# Side-chain replacements in a minibinder for a DUF2383 protein

The target was a DUF2383 domain-containing protein from Myxococcota.

Target sequence: MQNVQVTRTTAGNEIDQLNSFLRGEISAVETYRQVIDRLGSLPEAAELRDCMRSHEHRVMRLREEIQRRGGTAAESSGPWGAFVKMIEGGAKAFGPKAAIAVLEQGEDHGRNDYQRDLGALSREGKILVEQYLLPEQLRTHAVISRLKRMLP

Starting binder sequence: MEEIAREIVELVRIGFDEFDRGRYEESDYYMEKRLERLEEASEEDLEAIHEIGKNPEKYLKNPDAQVFFKMLAILSKPSEQ

Predicted starting complex, target first:
């Protein structure tokens, strides 16, 4: 049992974990884009665009890191794409309150993922998360939480 | 539980499970079927979806699937909101 665990490659497991983070960030960008398309004339749109840019930069950093390690970076959000298609198609009408609530659920999930999975990362993976990904996640989470509280 | 709501829970579950197994085409199929079935949902189905979304962990083990469903439920809420 110990020998099997010793022979397991930690690099492959960490690339899988980084790709899981990457898919979440791609999904966030896609969701922010759709919300902004519907709410773009509102004053809040500037802050939403800033949050989206943070997620876009996180996507780039995760892709770079996965590629630097010899991995194949995810190209899509995976199963989350069907969610974005539902928003994109306008199948269900929603207003600013529901849109911001959806964004906050995504920000909560991203924060929880980074906090939960940090311990299993290598030293370099921990640095990336602790020094960049998680601080940005906490910042965009705080922005969205404030916007949610400001809506009637 | 309404029939379409039950189907959507199952389609979401399978979609995320197939993805985790690396079966990406199968995952896409089930997630697209979920969208098609949602378009057929009655008001009662949407109410059931909303109720499930309050505690998705009772129906779904995958944390990503749970969050997906919660977000789906938010956008599908009935007029009583």
């Amino acid at each position: 049992m110990q020998n099997v665990q010793v022979t397991r490659t930690t690099a492959g497991n960490e690339i899988d974990q980084l790709n899981s983070f990457l898919r979440g960030e791609i999904s966030a960008v896609e969701t922010y884009r759709q919300v902004i398309d519907r709410l773009g004339s509102l004053p809040e749109a500037a802050e939403l665009r800033d949050c989206m840019r943070s997620h876009e930069h996180r996507v780039m950093r995760l892709r770079e890191e996965i590629q630097r390690r010899g991995g194949t970076a995810a190209e899509s959000s995976g199963p989350w794409g069907a969610f974005v298609k539902m928003i994109e198609g306008g199948a269900k009408a929603f207003g600013p309150k529901a849109a911001i609530a959806v964004l906050e659920q995504g920000e909560d999930h991203g924060r929880n993922d980074y906090q939960r999975d940090l311990g299993a990362l290598s030293r370099e993976g921990k640095i990336l998360v602790e020094q960049y990904l998680l601080p940005e996640q906490l910042r965009t989470h705080a922005v969205i939480s404030r916007l949610k509280r400001m809506l009637p | 539980m309404e029939e379409i709501a039950r189907e959507i829970v199952e389609l979401v579950r399978i979609g995320f499970d197939e993805f985790d197994r690396g079966r990406y085409e199968e995952s896409d199929y089930y997630m697209e079927k979920r969208l098609e079935r949602l378009e057929e949902a009655s008001e009662e189905d949407l109410e059931a979806i909303h109720e499930i979304g309050k505690n998705p962990e009772k129906y779904l083990k995958n944390p990503d699937a749970q969050v997906f469903f919660k977000m789906l439920a938010i956008l599908s809420k009935p007029s009583e909101q």

All structures and outcomes here were computed predictions, and none was measured in a laboratory.

## 1. Binder positions 71 and 75

The first mutant changed methionine 71 to aspartate and leucine 75 to isoleucine, both in the binder's fourth helix. Met71 had rested against the target's Trp80, Phe83, Val102 and Gln105, and Leu75 against its Phe83, Met86, Ile87, Phe94 and Val102.

The pair was predicted to diminish binding sharply, and the starting design remained the running best. No reliable binding arrangement emerged. Burying a short, charged aspartate among nonpolar groups was a plausible cause, although the replacements were not separated.

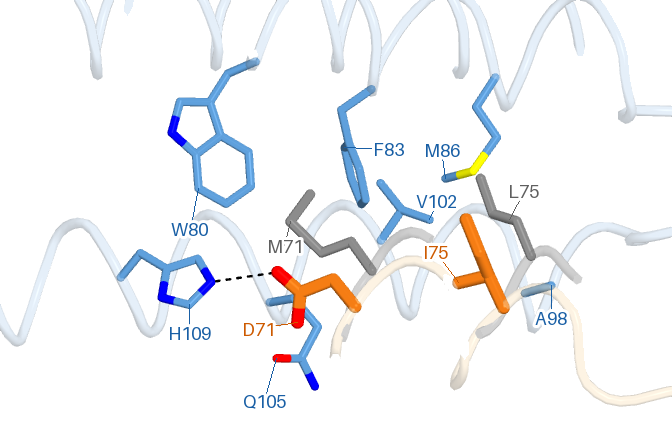
Methionine 71 to aspartate and leucine 75 to isoleucine, with old side chains gray, new ones orange and target residues, including Trp80, Phe83 and Val102, blue. These views use one predicted model apiece and draw its polar contacts as dashes; the description keeps to bonds found in a majority of the models.

## 2. Binder positions 16 and 46

This mutant changed phenylalanine 16 to methionine in the first helix and leucine 46 to arginine in the third. Phe16 had lain against the target's Pro79 and Trp80, while Leu46 had only grazed its Lys92.

Predicted binding diminished, and both replacements were dropped. Met16 reached only Pro79, Arg46 made no lasting contact, and the binder's Met71 lost the target's Trp80. A flat ring may have suited the proline and tryptophan better than a flexible chain.

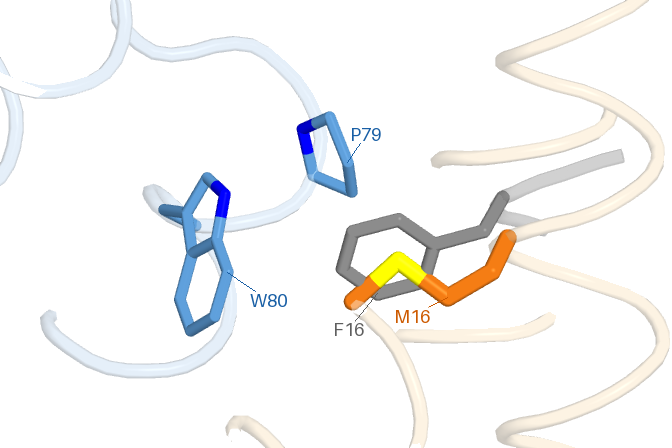
Phenylalanine 16 to methionine, beside the target's Pro79 and Trp80.

## 3. Binder positions 68 and 75

Next came phenylalanine 68 to valine and leucine 75 to serine. In the fourth helix, Phe68 had met the target's Trp80 and Phe83, and Leu75 its nonpolar patch around Met86 and Phe94.

The changes were predicted to diminish binding greatly and were discarded. On the target, Val68 retained only Trp80 and Ser75 only Phe94. Both smaller side chains had let go of Phe83, probably leaving hydrophobic surface poorly covered.

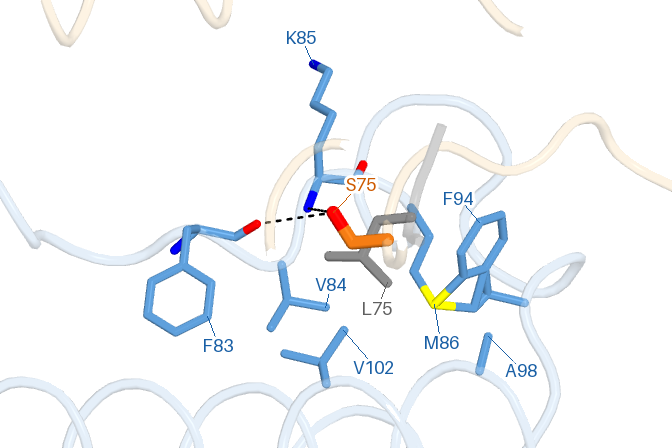
Leucine 75 to serine, with the target's Phe83, Met86, Phe94 and Val102.

## 4. Binder positions 31, 70 and 71

This mutant combined methionine 31 to arginine, lysine 70 to tyrosine and methionine 71 to isoleucine. Met31, in the second helix, had touched the target's Pro79 and Ala82. Lys70 had leaned on the target's Gln105, and Met71 had reached between its Phe83 and Val102.

A steep decline in binding was predicted, leaving the running best unchanged. The complex could not be modelled dependably, so blame could not be assigned. Arginine's charge at a nonpolar spot and isoleucine's shorter, branched shape were both suspects.

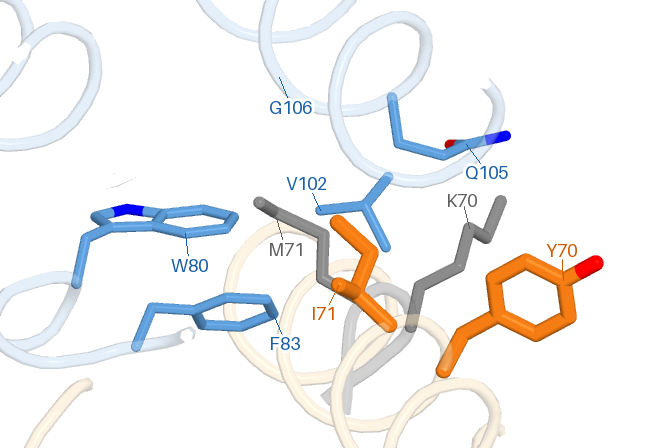
Lysine 70 to tyrosine and methionine 71 to isoleucine, near the target's Trp80, Phe83, Val102 and Gln105.

## 5. Binder positions 63 and 67

The replacements were proline 63 to arginine and valine 67 to threonine, early in the fourth helix. Pro63 had just brushed the target's His109, and Val67 had sat against its Trp80 and His109.

This mutant was predicted to boost binding greatly and became the running best. Thr67 kept valine's contacts and added a hydrogen bond to the target's His109. Arg63 lay along the target's Arg116 despite their like charges. Threonine's hydroxyl, on a valine-shaped side chain, offered an attractive explanation, but arginine's share was unknown. Elsewhere, the target's Trp80 gained contact with the binder's Asp64 while losing Phe16 and Met71.

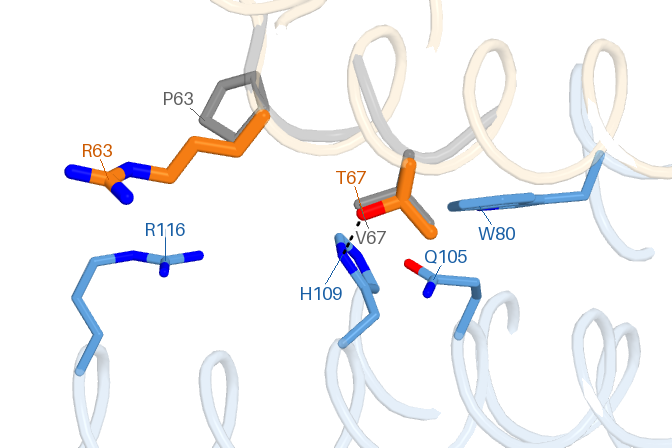
Proline 63 to arginine and valine 67 to threonine, with the target's Trp80, His109 and Arg116.

## 6. Binder positions 64, 67 and 68

This mutant changed aspartate 64 to glutamine, threonine 67 to glutamine and phenylalanine 68 to methionine. Asp64 and Thr67 had each touched the target's Trp80 and hydrogen-bonded to its His109, with Asp64 near its like-charged Asp113. Phe68 had covered the target's Trp80, Ala82 and Phe83.

Binding was predicted to diminish markedly, so none was kept. Yet Gln64 hydrogen-bonded to the target's Trp80 and His109, Gln67 did so to its Gln105, and the binder's Arg63 formed a salt bridge with its Asp113. Met68 lost the target's Ala82. The new polar bonds may not have repaid the loss of an aromatic ring and compact side chains.

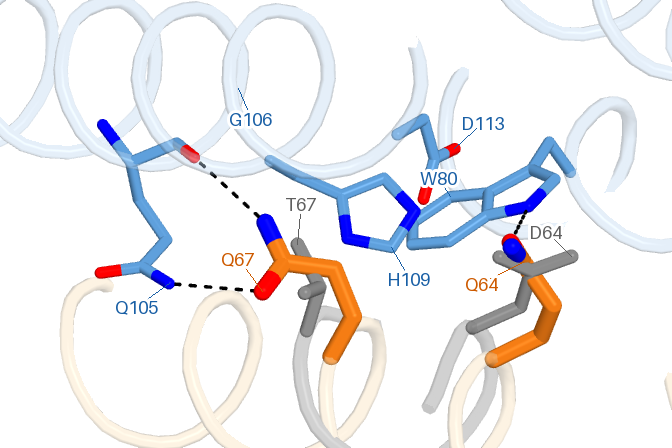
Aspartate 64 and threonine 67 to glutamine, among the target's Trp80, Gln105, His109 and Asp113.

## 7. Binder positions 32 and 74

Here the changes were glutamate 32 to aspartate and isoleucine 74 to arginine. Glu32, in the second helix, had formed a salt bridge with the target's Lys85. Ile74, in the fourth, had nestled against its Ala98, Ala101 and Val102.

The prediction was for much diminished binding, and the running best stood. Asp32 preserved the salt bridge, whereas Arg74 lost the target's Ala98, and the binder's Leu72 parted from its Met86. A long, charged arginine on that small nonpolar surface seemed the likelier problem.

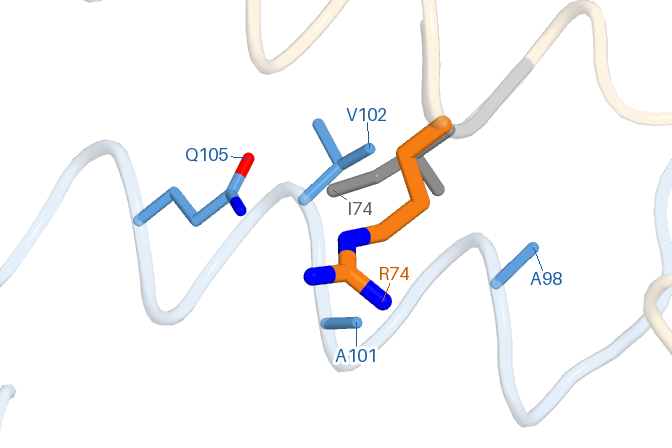
Isoleucine 74 to arginine, facing the target's Ala98, Ala101 and Val102.

## 8. Binder positions 16 and 46

This mutant paired phenylalanine 16 to methionine with leucine 46 to methionine. In the running best, Phe16 had touched only the target's Pro79, and Leu46 had skimmed its Lys92.

The pair was predicted to diminish binding and was set aside. Met16 reached both Pro79 and Trp80 on the target, while Met46 had no persistent partner. The contacts did not explain the decline. Met16 was common to this mutant and the second, but both had also given up Leu46.

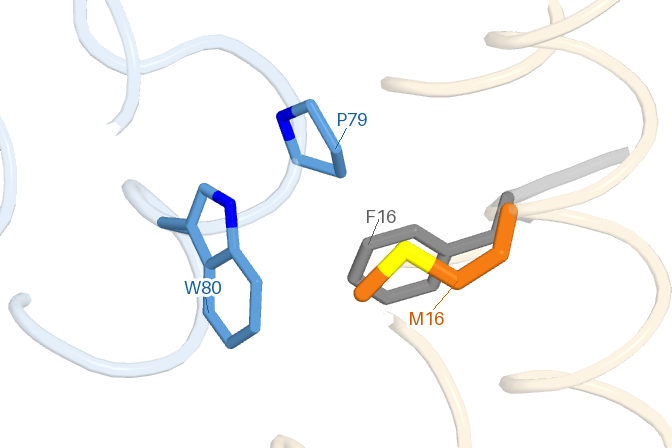
Phenylalanine 16 to methionine, alongside the target's Pro79 and Trp80.

## 9. Binder positions 67 and 74

The next replacements were threonine 67 to arginine and isoleucine 74 to leucine. Thr67 had touched the target's Trp80 and hydrogen-bonded to its His109, while Ile74 had covered its Ala98, Ala101 and Val102.

Predicted binding fell steeply, and neither was retained. No trustworthy model of the complex resulted. Arginine may have been too large for threonine's site, in line with the glutamine mutant, though leucine's different branching could also have mattered.

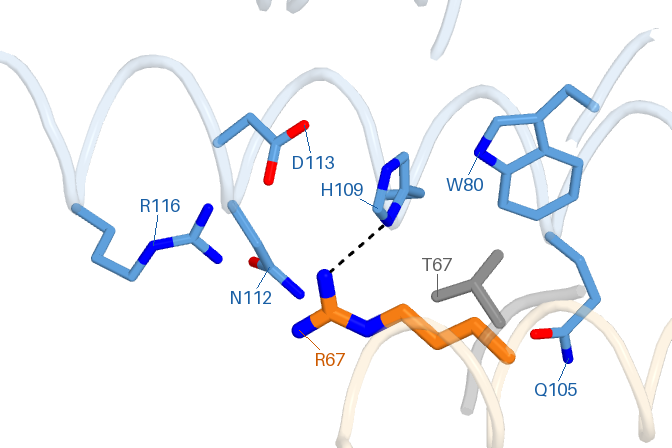
Threonine 67 to arginine, near the target's Trp80, Gln105 and His109.

## 10. Binder positions 19, 68 and 71

This mutant carried phenylalanine 19 to isoleucine, phenylalanine 68 to methionine and methionine 71 to lysine. Phe19, in the first helix, had lain over the target's Arg23, Gly78 and Pro79. Phe68 had met the target's Trp80, Ala82 and Phe83, and Met71 its Phe83, Val102 and Gln105.

Together they were predicted to diminish binding severely and were abandoned. Ile19 held only the target's Pro79, and Met68 shifted to its Pro79 and Trp80, away from Phe83. Lys71 kept methionine's partners and added Trp80. The lost contacts pointed toward the missing aromatic rings as the cause.

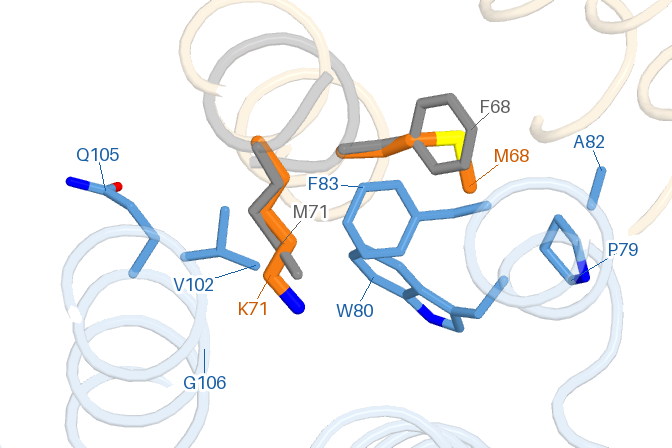
Phenylalanine 68 to methionine and methionine 71 to lysine, with the target's Pro79, Trp80, Phe83 and Val102.

## 11. Binder positions 19 and 71

The changes were phenylalanine 19 to tryptophan and methionine 71 to glutamate. Phe19 had contacted the target's Arg23, Gly78 and Pro79, and Met71 its Phe83, Val102 and Gln105.

A large loss of binding was predicted, so the running best stayed. Both new residues kept the old partners, and Glu71 added a hydrogen bond to the backbone of the target's Gly106. Contacts alone gave no explanation. As with aspartate, stripping water from a carboxylate at position 71 may have been costly.

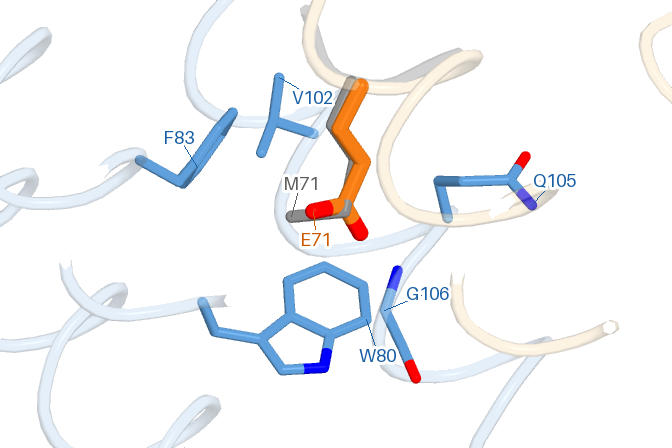
Methionine 71 to glutamate, among the target's Phe83, Val102, Gln105 and Gly106.

## 12. Binder positions 71 and 75

This mutant changed methionine 71 to tyrosine and leucine 75 to phenylalanine. Both old residues had touched the target's Phe83 and Val102. Leu75 had also reached its Met86, Ile87, Ala91 and Phe94, with a backbone hydrogen bond to its Ala93.

The replacements were predicted to diminish binding drastically and were not adopted. The binder found no convincing placement. Rigid rings on neighboring helical turns may have overfilled the space.

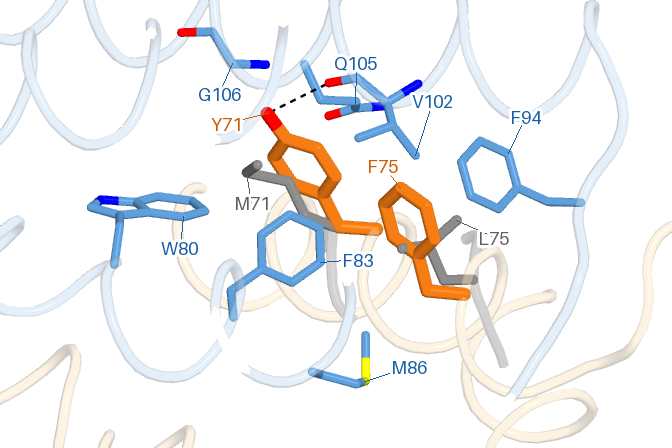
Methionine 71 to tyrosine and leucine 75 to phenylalanine, near the target's Phe83, Met86, Phe94 and Val102.

## 13. Binder positions 32 and 77

Next came glutamate 32 to lysine and lysine 77 to leucine. Glu32 had paired with the target's Lys85, and Lys77, in a loop, had lightly touched its Ala93.

Predicted binding was essentially unchanged, and the running best was retained. Neither new residue held on to the target. The salt bridge therefore appeared dispensable, as such pairs often are when water competes for the charges.

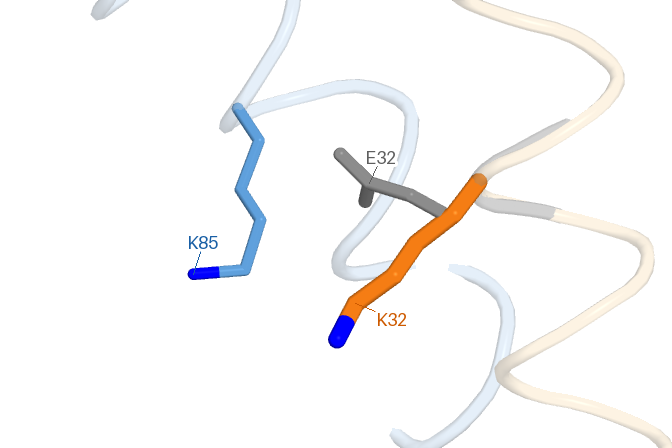
Glutamate 32 to lysine, beside the target's Lys85.

## 14. Binder positions 38 and 75

This mutant changed leucine 38 to phenylalanine and leucine 75 to isoleucine. Leu38, in the second helix, had touched the target's Met86, and Leu75 had filled the patch around its Phe83, Met86, Phe94 and Val102.

The pair was predicted to boost binding and became the running best. Phe38 kept the target's Met86 and reached its Lys92. Ile75 held the target's Phe83, Met86 and Phe94 but gave up leucine's other contacts. The larger ring may have covered Met86 better, though neither replacement was isolated. Isoleucine's acceptance here cast further suspicion on Asp71 in the first mutant.

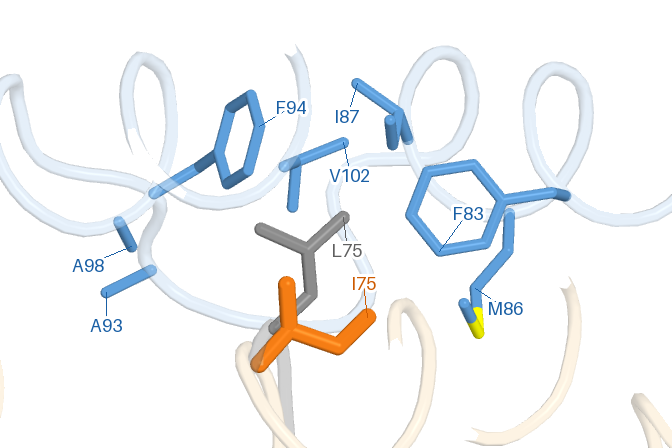
Leucine 75 to isoleucine, with the target's Phe83, Met86 and Phe94.

## 15. Binder positions 19, 34 and 71

The replacements were phenylalanine 19 to histidine, arginine 34 to glutamine and methionine 71 to lysine. Phe19 had covered the target's Arg23, Gly78 and Pro79. Arg34, in the second helix, had hydrogen-bonded to the backbone of the target's Ala82, and Met71 now touched just its Phe83 and Val102.

A boost in binding was predicted, making this mutant the running best. On the target, His19 kept Arg23 and Pro79, Gln34 only grazed Ala82 and Met86, and Lys71 spanned Trp80, Phe83, Val102 and Gln105. The binder's Phe16 regained the target's Trp80, and its Gln81 met the target's Lys97.

Lysine's unbranched chain could plausibly mimic methionine while holding its charge toward water. It had also appeared in the tenth mutant, however, so its value probably depended on its company, here an intact Phe68 and a ring at position 19.

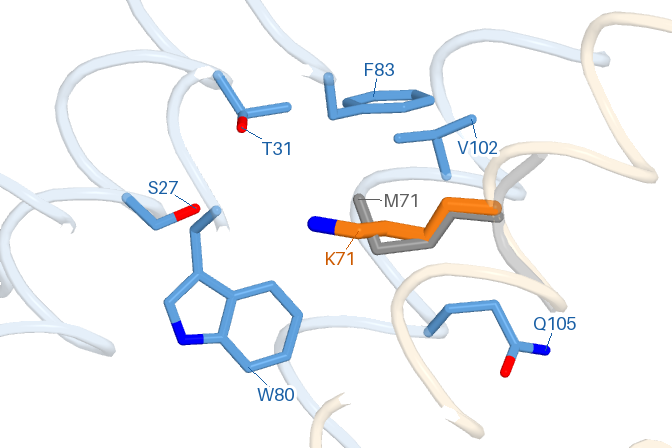
Methionine 71 to lysine, among the target's Trp80, Phe83, Val102 and Gln105.

## 16. Binder positions 6 and 35

This mutant changed arginine 6 to glutamate and leucine 35 to valine. Arg6, in the first helix, had no regular target partner, while Leu35, in the second, had rested on the target's Lys85 and Met86.

Binding was predicted to hold level, and neither was carried forward. Glu6 stayed clear of the target, and Val35 touched its Ala82 and Met86. The binder's Gln34 and Phe68 closed on Met86 as Ile75 withdrew, suggesting that neighbors compensated.

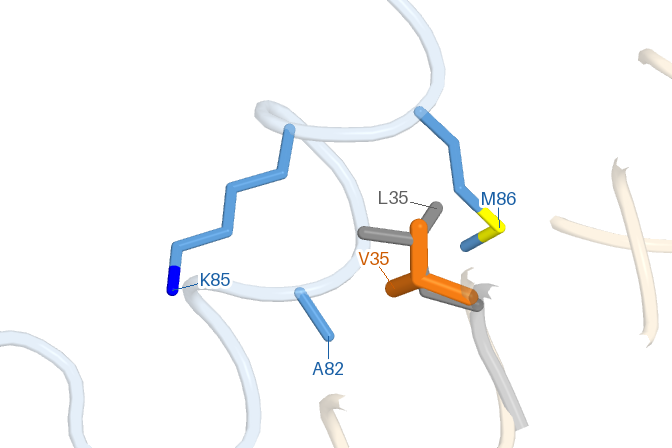
Leucine 35 to valine, near the target's Ala82, Lys85 and Met86.

## 17. Binder positions 6, 21 and 69

Here the changes were arginine 6 to glutamate and arginine 21 to glutamate in the first helix, and phenylalanine 69 to leucine in the fourth. None had consistently touched the target.

No appreciable change in binding was predicted, and the running best stood. The new residues also stayed off the interface, which probably explained why even charge reversals mattered little.

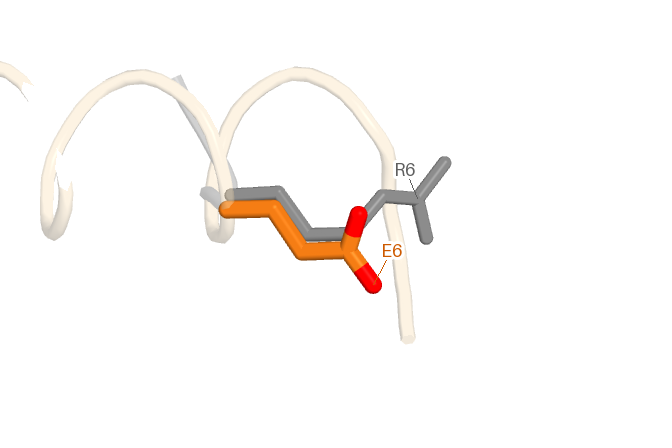
Arginine 6 to glutamate, with no target residue close enough to draw.

## 18. Binder positions 3 and 42

This mutant combined glutamate 3 to lysine, in the first helix, with serine 42 to asparagine, in a loop. Neither old residue had engaged the target.

Predicted binding stayed much the same, so neither replacement was kept. The new side chains likewise lacked target partners, and these polar exchanges presumably left the interface undisturbed.

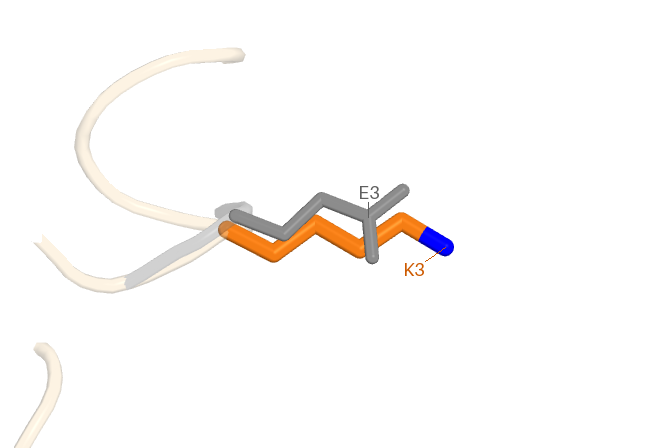
Glutamate 3 to lysine, too far from the target for any of its residues to appear.

## 19. Binder positions 4 and 8

The replacements were isoleucine 4 to arginine and isoleucine 8 to valine, at first-helix positions that had made no sustained target contact.

They were predicted to leave binding about the same and were not taken up. Neither reached the target. The binder's Gln81 lost the target's Lys97, suggesting that this contact contributed little.

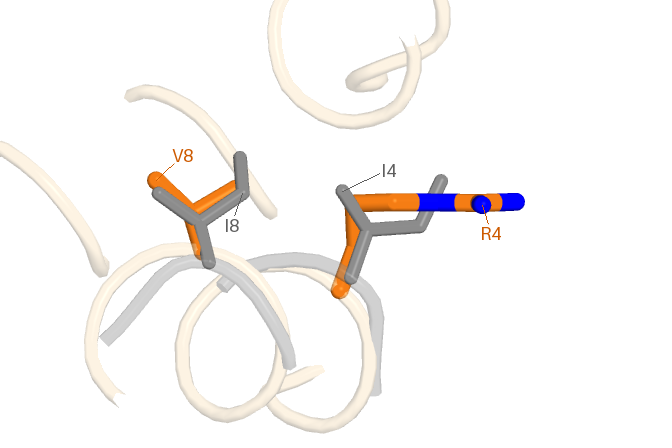
Isoleucine 4 to arginine and isoleucine 8 to valine, with no target residue within drawing range.

## The final design and the target's preferences

The overall best was the fifteenth mutant, which carried His19, Gln34, Phe38, Arg63, Thr67, Lys71 and Ile75. Its interface was modelled with confidence, and it was predicted to bind far more strongly than the starting design.

Final binder sequence: MEEIAREIVELVRIGFDEHDRGRYEESDYYMEKQLERFEEASEEDLEAIHEIGKNPEKYLKNRDAQTFFKKLAIISKPSEQ

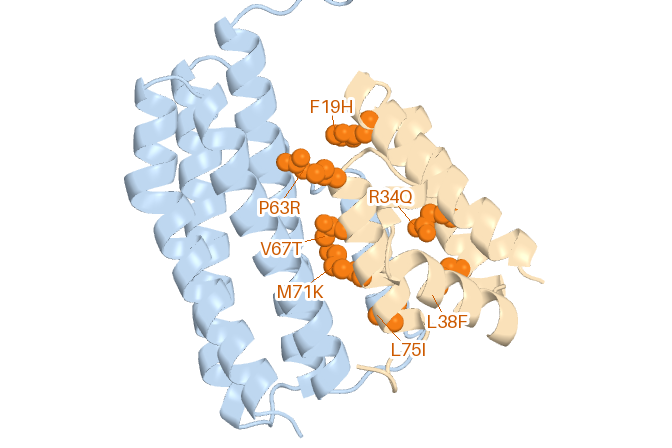
The whole final complex, with the target pale blue, the binder pale orange and side chains that differed from the start as orange spheres.

Because replacements came in groups, each positional preference was an inference. The predictions favored an interface carried by the binder's fourth helix. They favored phenylalanine at 68 against the target's Trp80 and Phe83, isoleucine at 74 on its Ala98, Ala101 and Val102, and leucine or isoleucine at 75 against its Phe83, Met86 and Phe94. Position 71 suited a long, unbranched methionine or, in the right company, lysine. Near the target's His109 and Arg116, compact, hydrogen-bonding Thr67 together with Arg63 gave the largest predicted gain, with Asp64 retained.

Around this core, the predictions favored modest rings at binder positions 16 and 19 over the target's Pro79, and nonpolar side chains at 35 and 38 against its Met86. The salt bridge to the target's Lys85 and the tested positions outside the interface mattered little. The predictions disfavored mutants with acidic residues at 71, long side chains at 67, arginine at 74, serine at 75, paired rings at 71 and 75, or no ring at 68, even when new hydrogen bonds formed.